A tryptophan presented on a β-strand, with further aromatic side chains close by, is the most distinctive feature of the site studied here, on an MBL fold metallo-hydrolase from Parabacteroides. The structures and the binding outcomes described below were all computed, and none has been tested by experiment.

Target sequence: MPLIWNGYLFEVVSTSGHTASSISIIVGKNIFTGDAWIKDTPTFTKFPTGSAEQQASTEVYLHSLHGFTVYGGHGDFFEIK

The tryptophan is W5. Around it lay the strand residues L3, Y8, F10 and V12, and beyond them I23, I25, V27 and F32. Polar loops bordered this surface, including H18 to S22, T49 and G72 to F77. The binder was a 90-residue helical miniprotein that met the target mainly through its second and third helices. Each variant carried two mutations and was compared with the baseline, the best design up to that point.

Starting design, the first baseline: MNLEDIDLDGLSKEELKILIEIIEEAIEKLEKGAENLYGEDKEKLEEIIRILKSLHRVIKKQYKNGNLEQAKMFLAAAIFAFRLAKKAMQ

The first variant combined I to Y at position 51 (helix 2) with A to G at position 76 (helix 3), and was predicted to bind far worse. In the baseline, I51 lay against target I23, I25 and F32, while A76 touched W5 and F10. The model found no settled placement for either replacement, so their separate effects could not be read. The larger, more polar tyrosine may have suited the apolar patch poorly. The baseline was kept.

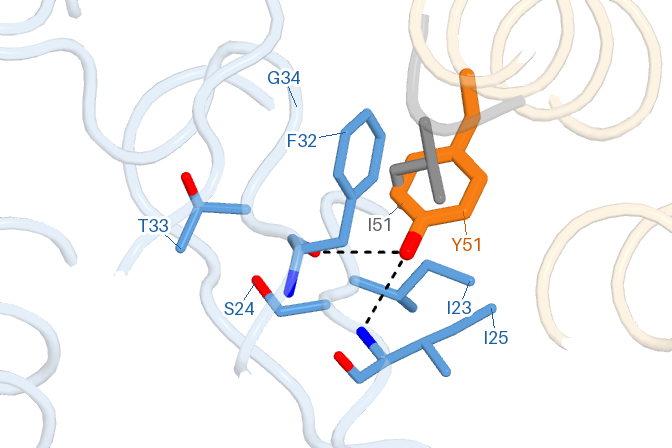
I to Y at position 51, with target I23, S24, I25, F32, T33 and G34 (old side chain gray, new one orange, target residues blue). Each close-up shows one of several predicted models, with close polar atoms joined by dashes; the text follows the consensus of the predictions, so the two can differ.

Next came L to F at position 55 (helix 2) with F to P at position 74 (helix 3); predicted affinity decreased. F55 kept the contact of L55 with target F32 and added I25. F74, however, had covered V27, N30 and F32, and P74 held no lasting contact with the target. Loss of the aromatic ring probably contributed. The baseline did not change.

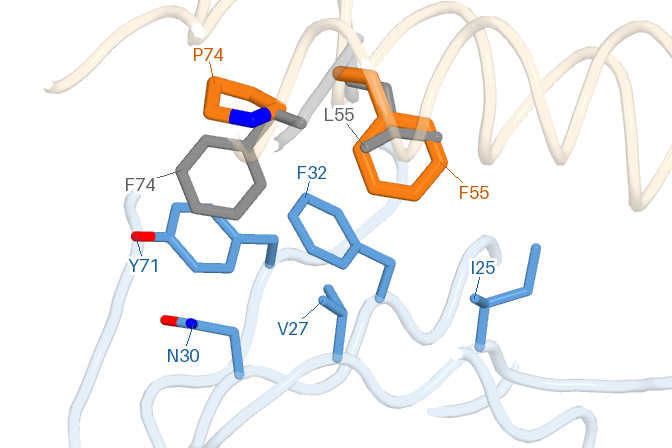
F to P at position 74 and L to F at position 55, with target I25, V27, N30, F32 and Y71.

The mutations F to Y at position 74 and A to L at position 76 were together predicted to be damaging. Y74 still met target V27 and F32 and formed an H-bond to N30. L76 kept W5 and F10 and added L3. Elsewhere, binder V58 lost F77 and F80 lost L3. These modest losses did not clearly explain the result, and the baseline stood.

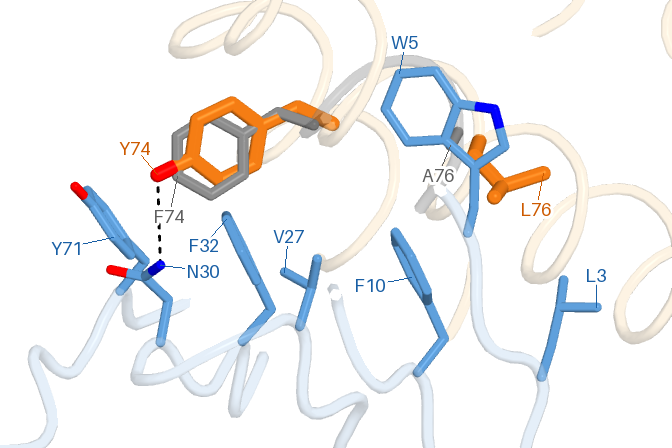
F to Y at position 74 and A to L at position 76, with target L3, W5, F10, V27, N30, F32 and Y71.

D to P at position 9, in the loop before helix 1, was paired with F to Y at position 80 in helix 3, and this variant was predicted to bind better. D9 had formed an H-bond to target W5; P9 instead rested against Y8. Y80 gave up M1 and I25, kept L3, F10 and V12, and gained W5. The whole pose shifted, so neither mutation could be credited alone, though a tyrosine can offer both an aromatic ring and a polar group to such a mixed surface. Both mutations entered the baseline.

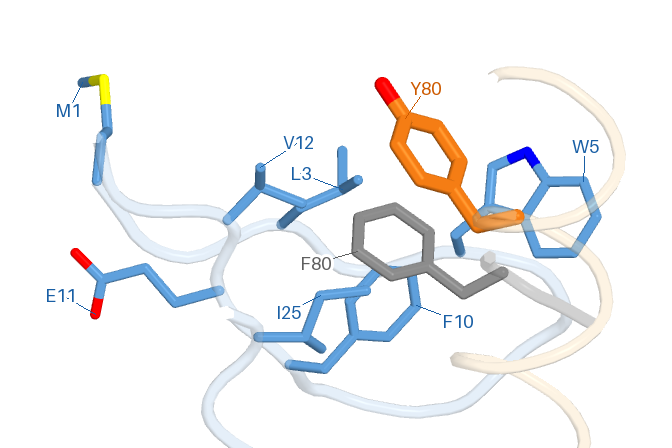
F to Y at position 80, with target M1, L3, W5, F10, E11, V12 and I25.

With I to R at position 22 (helix 1) and L to A at position 55, affinity was expected to be reduced. Position 22 had no steady target contact before or after. A55 still touched target F32, but with a smaller apolar side chain, which may have weakened that contact. Near the loop, binder E4 lost W5 and P9 lost Y8. The baseline was retained.

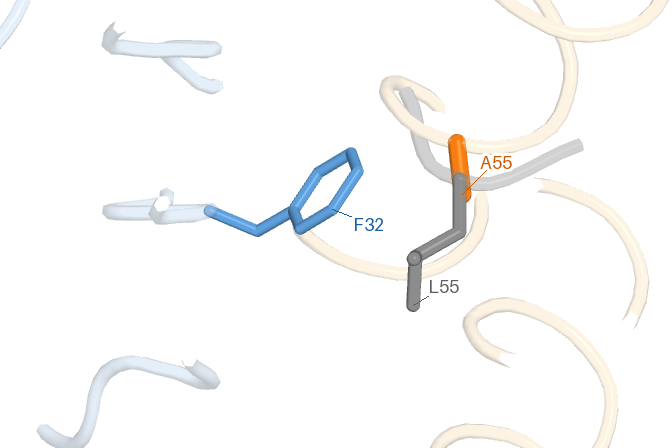
L to A at position 55, with target F32.

E to K at position 43 (helix 2) and A to L at position 77 (helix 3) formed a variant with lower predicted affinity. E43 had made an H-bond to target H18, despite sitting near the like-charged D35; K43 lost H18 and met T19 and F47. L77 extended the F10 contact of A77 to I25, V27 and F32. The added apolar contact did not bring a net gain, perhaps because the charge reversal cost the H-bond. Neither mutation was carried forward.

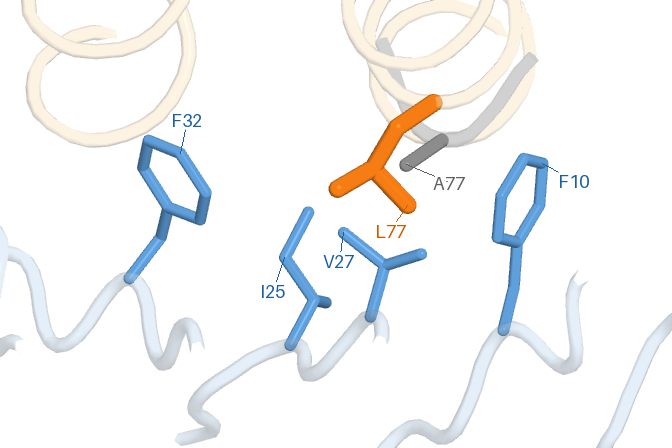
A to L at position 77, with target F10, I25, V27 and F32.

E to N at position 40 (helix 2) and M to Q at position 73 (helix 3) were predicted to be tolerated, with affinity almost unchanged. E40 had contacted target T19, F47, P48 and T49, with H-bonds to T49; the shorter N40 only grazed T49. Q73 kept Y8 and V27 and added an H-bond to the backbone of L9. These losses and gains may have offset each other. The baseline stayed as it was.

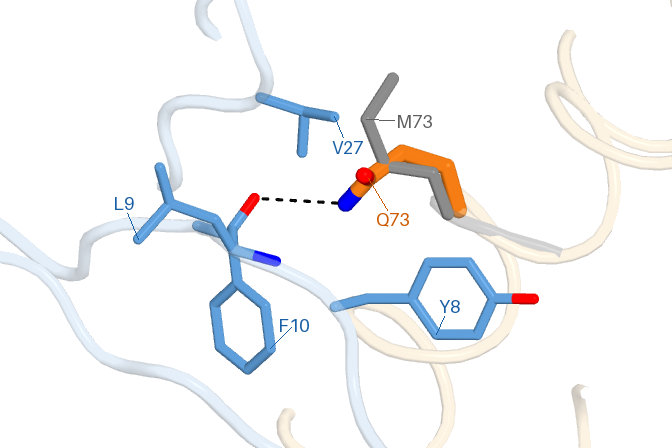
M to Q at position 73, with target Y8, L9, F10 and V27.

The pair L to V at position 8 (loop) and R to G at position 50 (helix 2) was predicted to be advantageous. V8 kept the contacts of L8 with target N6 and Y8, and its backbone formed an H-bond to N6. G50 gave up the salt bridge of R50 with D35 and only brushed G73. That salt bridge was evidently not essential in the model, but the contacts did not show which mutation helped. Both joined the baseline.

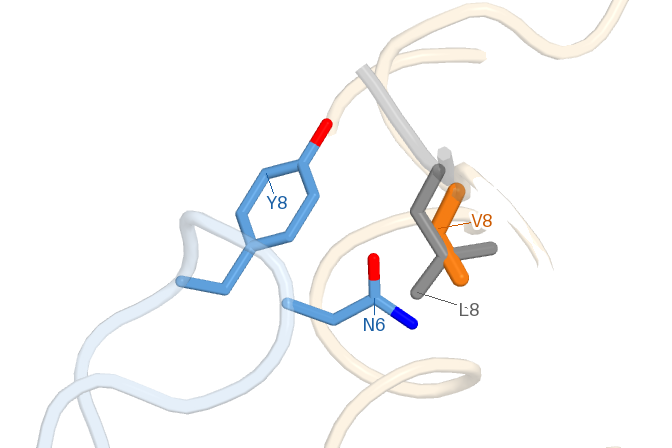
L to V at position 8, with target N6 and Y8.

K to D at position 44 (helix 2) with E to D at position 69 (helix 3) was predicted to bind worse. K44 had sat loosely near target T19 and S21, whereas D44 formed an H-bond to T19. E69 had made an H-bond to Y8, which D69 lost, plausibly because aspartate is shorter. The baseline was unchanged.

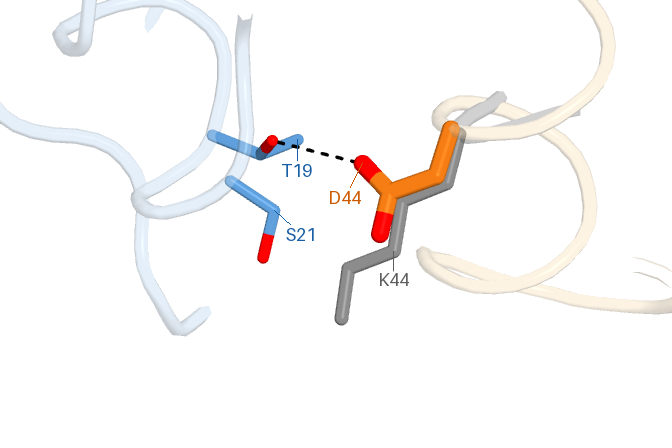
K to D at position 44, with target T19 and S21.

When S to I at position 54 (helix 2) was joined to A to V at position 76, predicted affinity fell. I54 kept target F32 and added Y71 and G73. V76 kept Y8 and added W5, N6 and F10, while binder A77 lost F10. The variant made more contact overall yet scored no benefit, and the contacts did not explain why. The baseline remained.

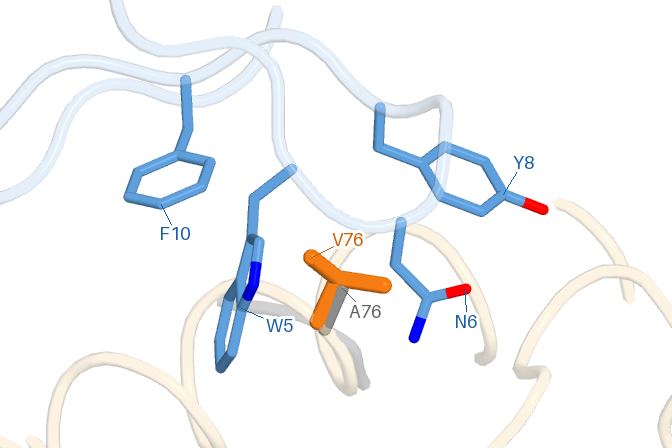
A to V at position 76, with target W5, N6, Y8 and F10.

E to N at position 47 (helix 2) and Y to L at position 80 were, as a pair, expected to reduce affinity. E47 had formed H-bonds to target S22 and the backbone of A36; N47 still touched S22 and formed an H-bond to the backbone of I23. Y80 had spanned L3, W5, F10 and V12, but L80 reached only F10. The missing aromatic ring may account for part of the loss. Neither mutation was kept.

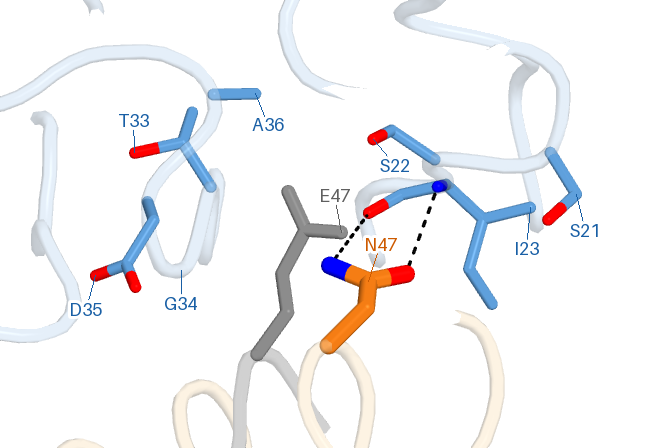
E to N at position 47, with target S21, S22, I23, T33, G34, D35 and A36.

Two large aromatic residues were introduced in helix 3, I to Y at position 79 and A to W at position 81, and the variant was predicted to be severely damaging. Y79 settled against target W5 and W81 against I23 and I25, where I79 and A81 had made only marginal contact. Binder I51 lost both I23 and I25, possibly displaced by the added bulk. The baseline held.

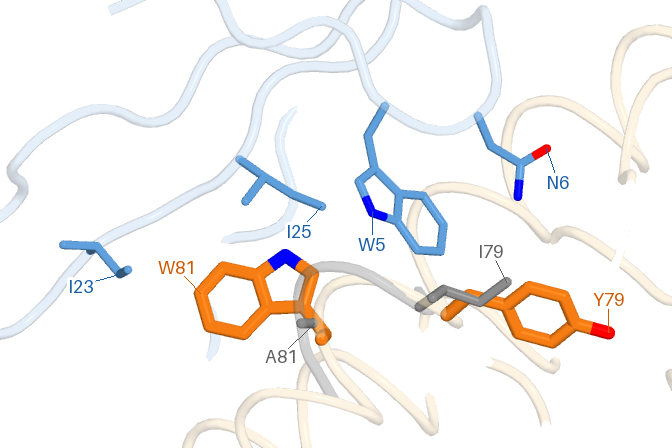
A to W at position 81 and I to Y at position 79, with target W5, N6, I23 and I25.

K to L at position 44 with L to T at position 84 (helix 3) also lowered predicted affinity. L44 lay against target S21, a polar partner that offers little to an apolar side chain. L84 had been only marginally close to I23, and T84 had no steady contact. The baseline was kept.

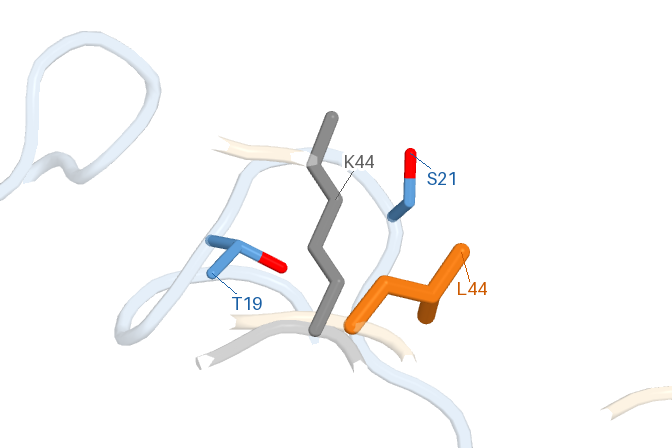
K to L at position 44, with target T19 and S21.

Y to E at position 80 and R to Y at position 83, both in helix 3, gave a variant predicted to bind far worse. E80 retained target L3 and F10 but lost W5 and V12, and a charged side chain probably suited this apolar, aromatic surface badly. R83 had contacted W5, whereas Y83 made no steady contact. The baseline was not altered.

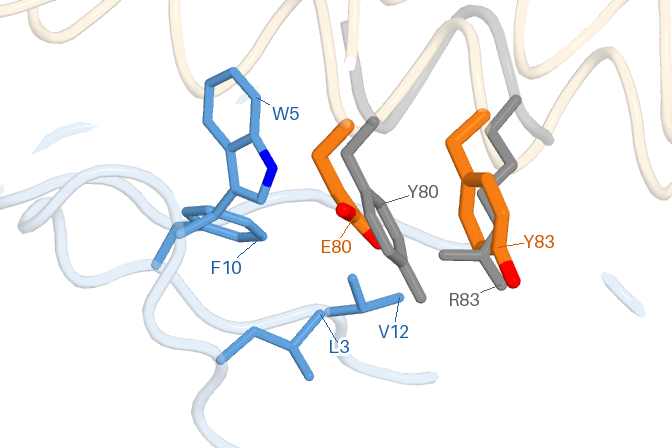
Y to E at position 80 and R to Y at position 83, with target L3, W5, F10 and V12.

Predicted affinity increased with V to A at position 58 (helix 2) and R to M at position 83. A58 kept the contacts of V58 with target F32 and Y71, and M83 kept that of R83 with W5. Binder E43 gained an H-bond to S21 and contact with T49. An uncharged, apolar methionine may have suited W5 better than arginine, although the two mutations were not separated. Both became part of the baseline.

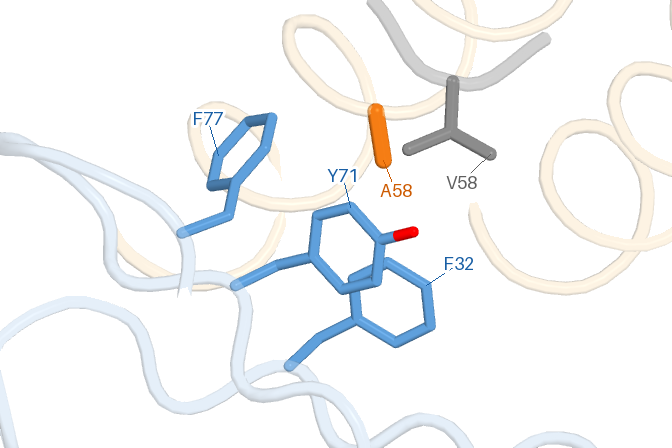
V to A at position 58, with target F32, Y71 and F77.

V to E at position 8 and K to F at position 61 (helix 2) left predicted affinity essentially level. E8 kept target N6 and Y8 and added an H-bond to N6, while F61 held the F77 contact of K61. Small losses elsewhere, including binder A76 from W5, may have balanced the new H-bond. The baseline was retained.

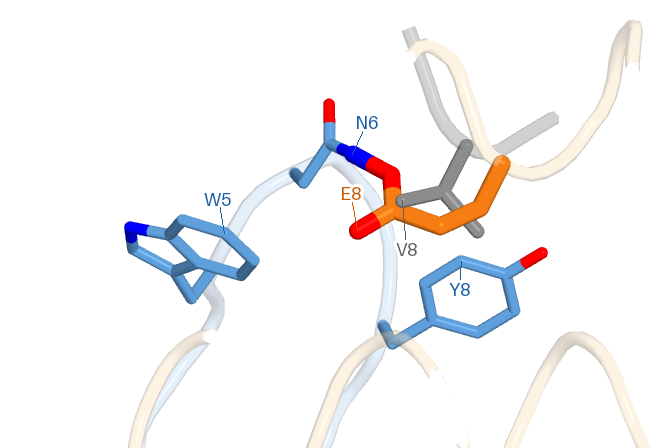
V to E at position 8, with target W5, N6 and Y8.

The best design overall was therefore the baseline carrying P9, Y80, V8, G50, A58 and M83, and it was predicted to bind far better than the starting design.

Final design: MNLEDIDVPGLSKEELKILIEIIEEAIEKLEKGAENLYGEDKEKLEEIIGILKSLHRAIKKQYKNGNLEQAKMFLAAAIYAFMLAKKAMQ

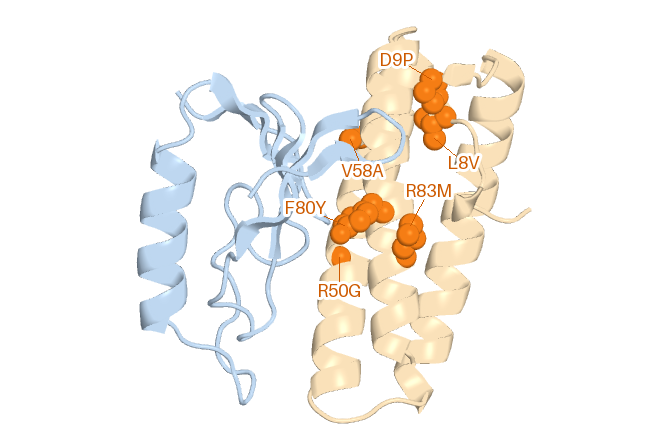
The whole final complex, target pale blue and binder pale orange, with the side chains that differ from the start as orange spheres.

For this target, the predictions favored a binder with an apolar and aromatic center and a polar rim. In helix 3, F74 covered target V27, N30 and F32, and Y80 covered L3, W5 and F10; proline or tyrosine at 74, and leucine or glutamate at 80, appeared only in weaker variants. M83 supplied an apolar contact to W5. In helix 2, I51 and L55 served I23, I25 and F32, where medium-sized aliphatic side chains were favored. Small residues at 58, 76 and 77 fitted close to the target, and enlarging 76 or 77 accompanied losses even when contacts increased.

At the rim, E43 and E47 formed H-bonds with the H18 to S22 loop, and S54 and R57 with the backbone around G72 to G75. Positions 8, 40, 61 and 73 tolerated change in the pairs tried, and the salt bridge from position 50 to D35 proved dispensable in the model. The predictions advised against charge at position 80 and large aromatics together at 79 and 81. Because all mutations were tested in pairs, each of these single-position preferences remains provisional.